Side-chain swaps in a nanobody against a DUF2283 protein

This site on a DUF2283 domain-containing protein from Alphaproteobacteria consists largely of strands in which nonpolar and charged residues intermingle. A binder has to cover the former while leaving the latter either water or a polar partner. All structures and outcomes here are computed predictions, untested by experiment.

Target sequence: MNHPVVKYDAEANAAYIRFSSARVEASQEVSPGVVLDYDAEGHIVGMGVLDARAHLPADVLTKAA

Starting nanobody: QVQLQESGGGLVQAGGSLRLSCAASGSISSSYQLGWYRQAPGKEREFVAAISWTGSAAYRDSVKGRFTISRDNAKNTVYLQMNSLKPEDTAVYYCAAISFSGGGIDAYWGQGTQVTVSS

Predicted starting complex, target first:
């Protein structure tokens, strides 16, 4: 699987950037509306973003398909 | 699986207040973000407010200072206190639960509650 992969849910205005196919073992909100996902070794494997259009550039969101 | 039920909508005069509630049931984890979205006739659904399980809140700019989101984790309930209501706040308000812990976007929606603000 090629990474990073961006997913965008336009109705929820939420995005997810997946850096690795490793299993998510923990999640932590690191600032309002930004959540990091970690594997069992503590490596960051993904990032969830609420209010995506306010926090991510449009060219990132248009690459999500 | 998560089920969400909104309540508290109604008709109110401009300048008035309403408090919305959303009860979450089912297997909701502490990692879910709870929030409110709204949709007016002929418009796309738009974000209003969200609150994390730790209490961190985010708001749409047009409602900052007028709306306050809160949650009661013991009751799995999220609230939206809406003050200084304007006719442009008229919409169906939807409760949502969003999780990223599955390595993607898992979103669950309520049925909606109508808020109508008359001039």
């Amino acid at each position: 699987m090629n990474h990073p992969v961006v997913k965008y849910d336009a109705e929820a205005n939420a995005a997810y950037i997946r850096f690795s196919s490793a299993r998510v073992e923990a999640s932590q909100e690191v600032s309002p509306g930004v959540v990091l996902d970690y594997d069992a070794e503590g490596h960051i494997v993904g990032m969830g973003v609420l209010d995506a259009r306010a926090h991510l550039p449009a060219d990132v969101l248009t690459k999500a398909a | 699986q998560v089920q969400l039920q909104e309540s508290g909508g109604g008709l109110v005069q401009a300048g008035g207040s309403l408090r919305l509630s959303c009860a979450a049931s089912g297997s909701i984890s502490s990692s879910y973000q709870l929030g409110w979205y709204r949709q007016a006739p002929g418009k796309e659904r738009e974000f209003v407010a969200a609150i994390s399980w730790t209490g961190s809140a985010a708001y749409r700019d047009s409602v900052k200072g007028r709306f306050t989101i809160s949650r009661d984790n013991a009751k799995n309930t999220v609230y939206l206190q809406m003050n200084s209501l304007k006719p442009e706040d008229t919409a169906v308000y939807y409760c949502a639960a969003i999780s990223f812990s599955g390595g993607g976007i898992d979103a669950y929606w309520g049925q909606g509650t109508q808020v109508t603000v008359s001039s």

Numbering is sequential along each chain, not by an antibody scheme. Every swap is in the binder, and each variant is compared with the parent, the best design so far.

G103→W replaces a CDR3 glycine whose backbone hydrogen-bonds to target R18. Relative to the parent, it is predicted to be detrimental to binding. Tryptophan lies against target M1, R18 and S21, and binder A58 reaches target P32, but these contacts apparently cannot repay the lost hydrogen bond.

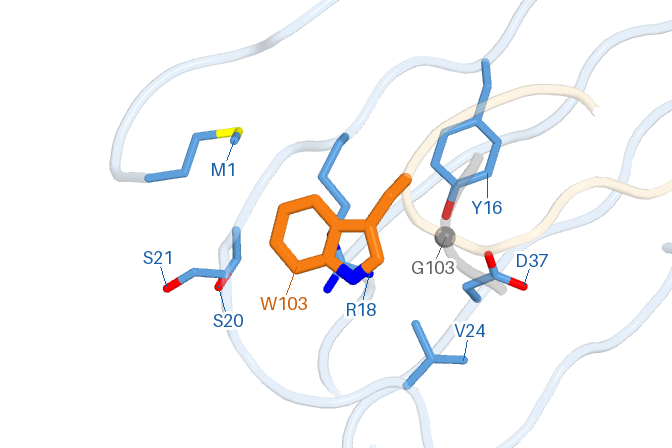
G103→W near target M1, R18 and S21, with the old side chain gray, the new one orange and target residues blue. In every panel, a dashed line is a polar contact in that particular model; only those that persist from model to model count as bonds in the text.

G103→L puts an aliphatic side chain at the same contact with target R18. It appears detrimental to predicted binding. The leucine cannot be placed reliably, so contacts offer no explanation.

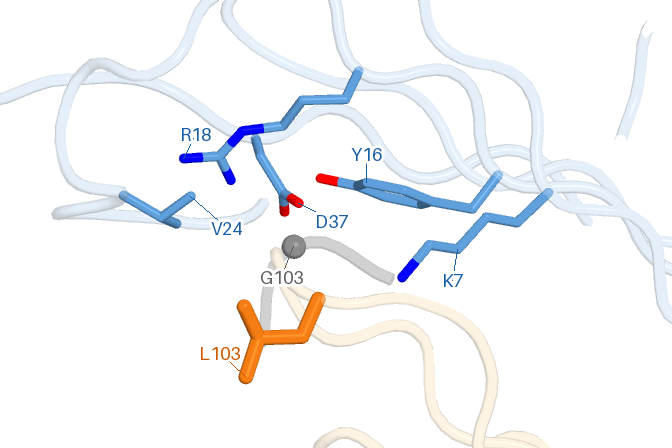
G103→L near target Y16 and R18.

A50→G/F100→L alters a CDR2 alanine that grazes target L50 and a CDR3 phenylalanine covering target A14, Y16, V35, G48, V49 and L50. Its expected effect is to weaken binding. Leucine misses target A14 and Y16, glycine makes no lasting contact, and binder F47 leaves target D51. Reduced coverage is a plausible cause, though neither swap is tested alone.

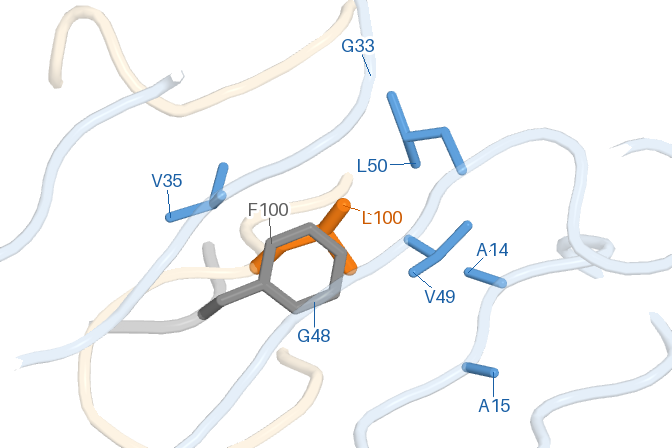
F100→L near target A14, V35, G48 and L50.

S56→V/F100→Y changes a CDR2 serine resting on target P32 and adds a hydroxyl to that same phenylalanine. Where both swaps are made, predicted affinity falls sharply. Neither new residue has a dependable position. Burying a hydroxyl at 100 or losing one at 56 could be responsible.

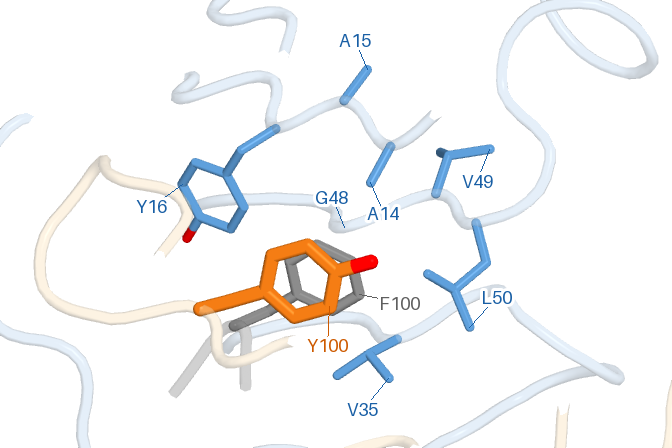
F100→Y near target A14, Y16, V35 and L50.

G104→W enlarges a CDR3 glycine that only brushes target Y16. Next to the parent, this variant is predicted to bind worse. Its geometry is uncertain, but the loop may need a small or flexible residue here.

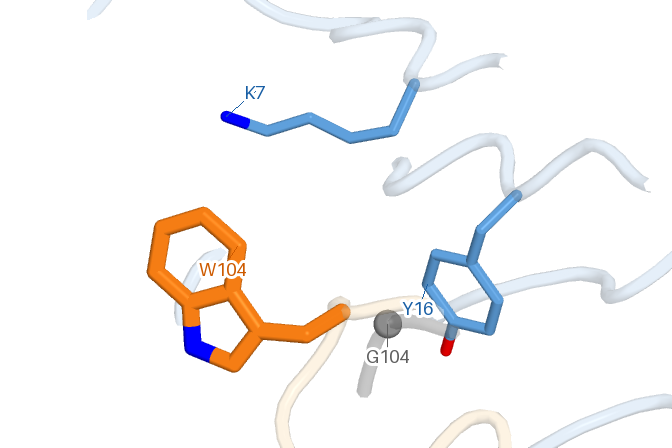
G104→W near target K7 and Y16.

Q33→F replaces a CDR1 glutamine lying against target L50. Introduced into the binder, it improves computed affinity and is carried forward. The ring keeps that contact and adds target E29, G33 and V35, while binder S56 gains a hydrogen bond to target E29 and binder A58 meets target P32. A broad nonpolar face probably covers the valine and leucine better than an amide does.

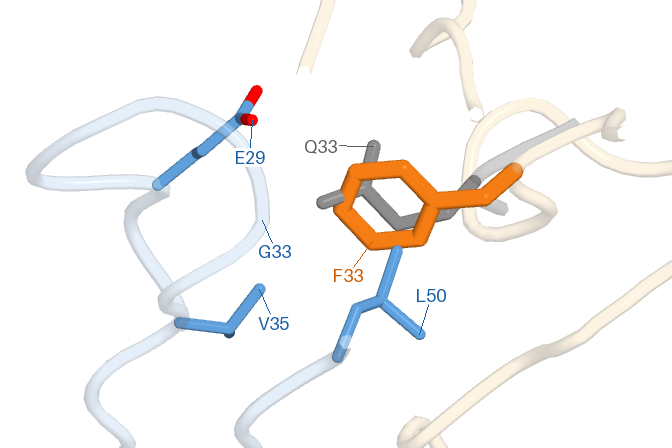
Q33→F near target E29, G33, V35 and L50.

F33→H exchanges the ring now touching target E29, G33, V35 and L50 for a smaller, polar one. Relative to the parent, it is expected to be highly detrimental to binding. Histidine retains only target L50, suggesting that size and hydrophobicity matter more than aromaticity alone.

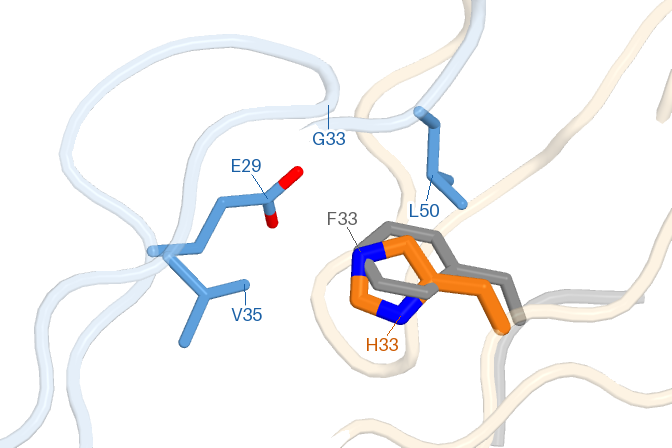
F33→H near target E29, G33, V35 and L50.

S56→N replaces the serine that hydrogen-bonds to target E29. It appears inconsequential for predicted binding, and the parent keeps serine. Asparagine rests against the glutamate without that bond, so this particular bond may be dispensable.

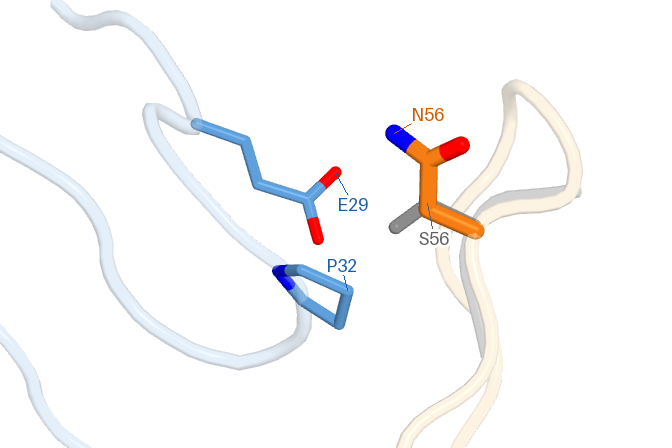
S56→N near target E29 and P32.

A57→V/A107→V enlarges two alanines, in CDR2 and CDR3, that skim target P32 and D9 respectively. Its modelled effect is to strengthen binding, and both swaps join the parent. Binder V57 remains marginal, whereas V107 settles against target A12. Binder W53 gains contact with target E29 and V35, and binder T54 hydrogen-bonds to that glutamate. A closer fit of both loops may explain the gain, which cannot be assigned to either swap.

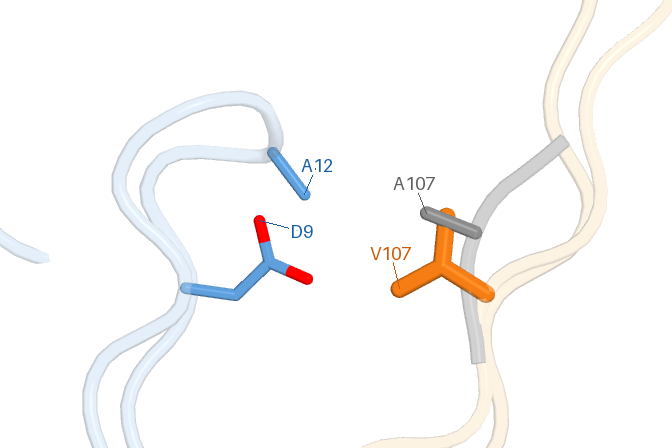
A107→V near target D9 and A12.

S31→D/S101→R puts charges in place of a CDR1 serine grazing target S27 and a CDR3 serine grazing target V24, S27 and D37. Where the pair is introduced, predicted affinity slips. Neither new residue holds a contact, despite the nearby target aspartate. Binder S56 and G103 lose their hydrogen bonds and W53 leaves target V35, suggesting that the pair unsettles the loops.

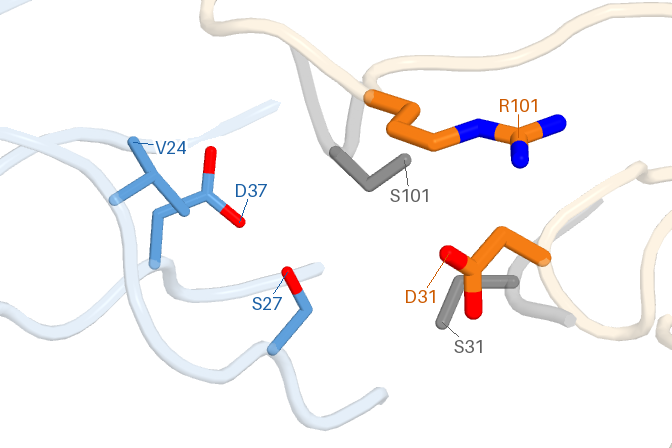
S31→D/S101→R near target V24, S27 and D37.

I105→P replaces a CDR3 isoleucine that now spans target K7, Y8, D9, A14, A15 and Y16. Next to the parent, the variant is expected to bind worse. Proline keeps all but target Y8, and the bond from binder G103 to target R18 disappears. Its constrained backbone may distort the loop.

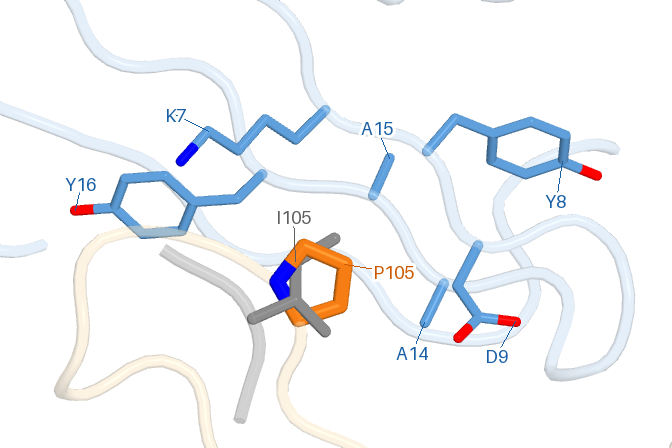
I105→P near target K7, Y8, D9 and Y16.

I105→V shortens the side chain on that same patch by one carbon. Introduced into the binder, it compromises computed affinity. Valine reaches only target D9, A14 and A15. Binder W53 and T54 also lose their contacts, although A58 regains target P32. Isoleucine's extra reach seems to matter.

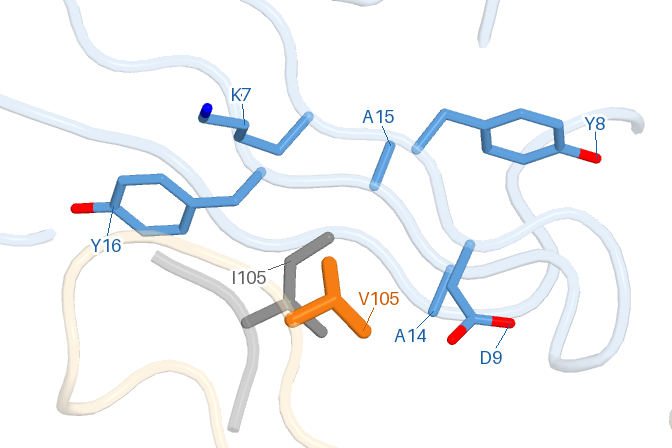
I105→V near target D9, A14, A15 and Y16.

F33→P removes the aromatic ring from target E29, G33, V35 and L50. Relative to the parent, it is predicted to harm binding. Proline touches only target L50, and binder S56 loses its bond to target E29. Like glutamine and histidine, proline probably covers too little of this patch.

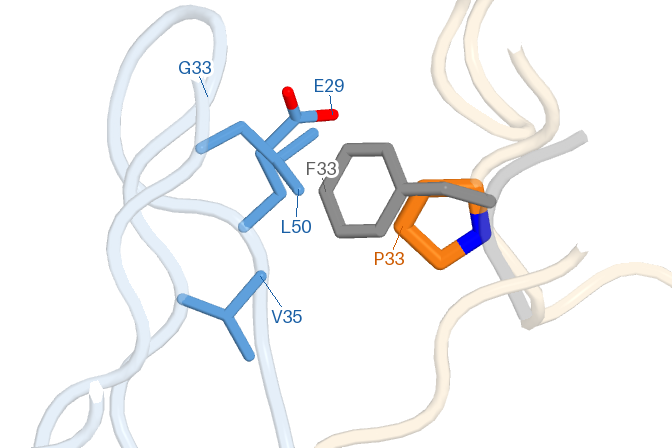
F33→P near target E29, G33, V35 and L50.

V57→W/G103→V changes the valine skimming target P32 and the glycine bonded to target R18. The pair appears severely detrimental to modelled binding. Both new residues make only glancing contact, and that bond is lost. Binder G102 gains a backbone hydrogen bond to target Y16, but binder F100 leaves target A14 and binder I105 leaves target K7 and D9. Disruption of CDR3 would fit the earlier swaps at 103, though the tryptophan may contribute.

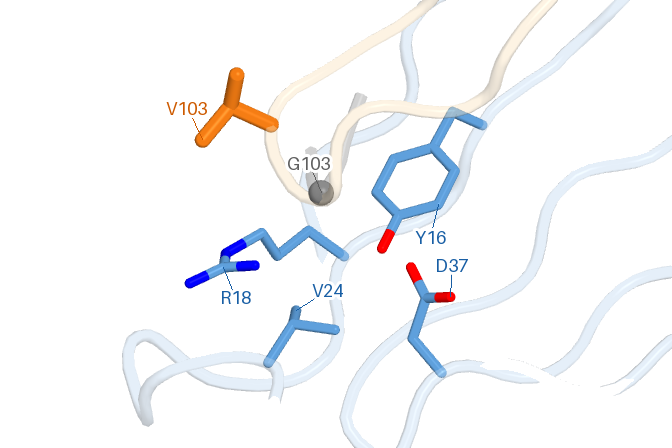
G103→V near target Y16, R18, V24 and D37.

A58→L extends a CDR2 alanine with no stable target contact in the parent. Its predicted effect is to strengthen binding, and it is kept. Leucine lightly touches target P32, G33, L50, D51 and H55, while binder W53 leaves target V35. It may fill space at the rim, but such faint contacts do not clearly explain the gain.

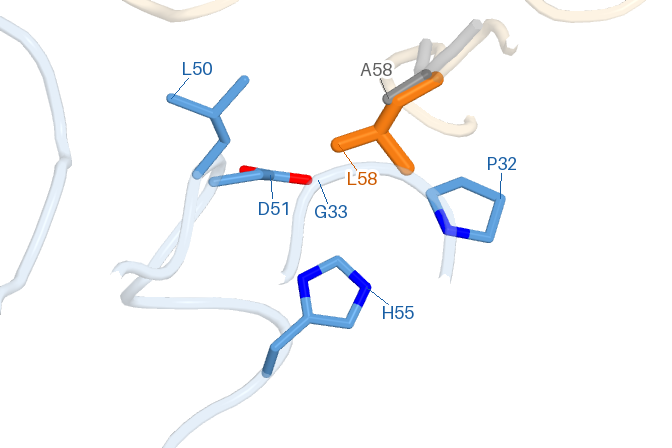
A58→L near target P32, G33, L50, D51 and H55.

I105→W puts a bulky ring in place of the isoleucine spanning target K7 to D9 and A14 to Y16. Where this swap is made, computed affinity drops steeply. Tryptophan hydrogen-bonds to the backbone of target A15 and lies on target Y16, G48, V49 and L50. Binder F100 loses target A14, V49 and L50, so the two rings probably compete for one surface.

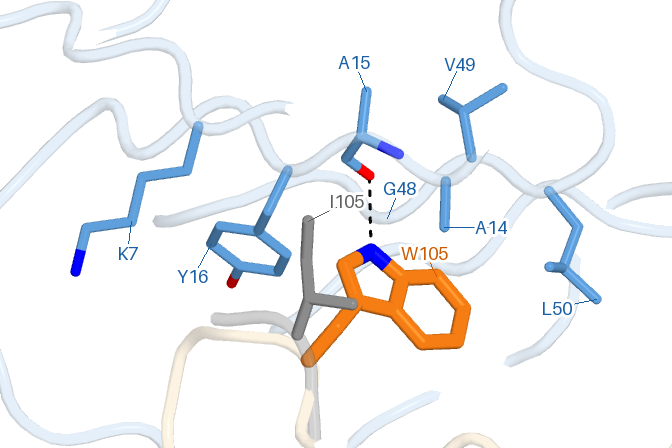
I105→W near target A15, Y16, G48, V49 and L50.

The best design overall carries Q33→F/A57→V/A58→L/A107→V. Its interface is modelled with confidence, and it is predicted to bind far better than the starting nanobody.

Final sequence: QVQLQESGGGLVQAGGSLRLSCAASGSISSSYFLGWYRQAPGKEREFVAAISWTGSVLYRDSVKGRFTISRDNAKNTVYLQMNSLKPEDTAVYYCAAISFSGGGIDVYWGQGTQVTVSS

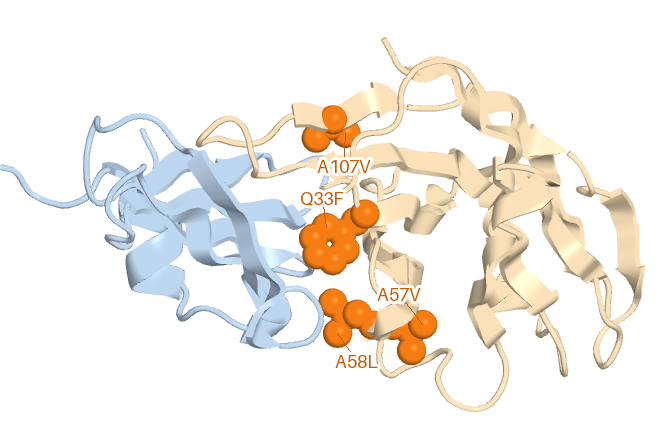
The final complex, with the target pale blue, the binder pale orange and side chains that differ from the start as orange spheres.

Against this target, the predictions favor a binder with closely fitted nonpolar side chains: phenylalanine at 33 over target V35 and L50, isoleucine at 105 across the strands bearing target Y8 and Y16, and probably phenylalanine at 100, which is changed only in paired swaps. They also favor leucine at 58 and valines at 57 and 107 taken together.

Around this core, the favored design keeps glycine at 103 for its backbone bond to target R18, and small hydroxyl residues at 52, 54 and 56 for target E29, with asparagine tolerated at 56. Its framework residues Y37, R45 and W109 hold the target's E11–A12 loop, though no swap tests them. The predictions argue against bulk at 103 or 104, smaller or polar residues at 33, a shorter, more rigid or larger residue at 105, and the paired charges at 31 and 101.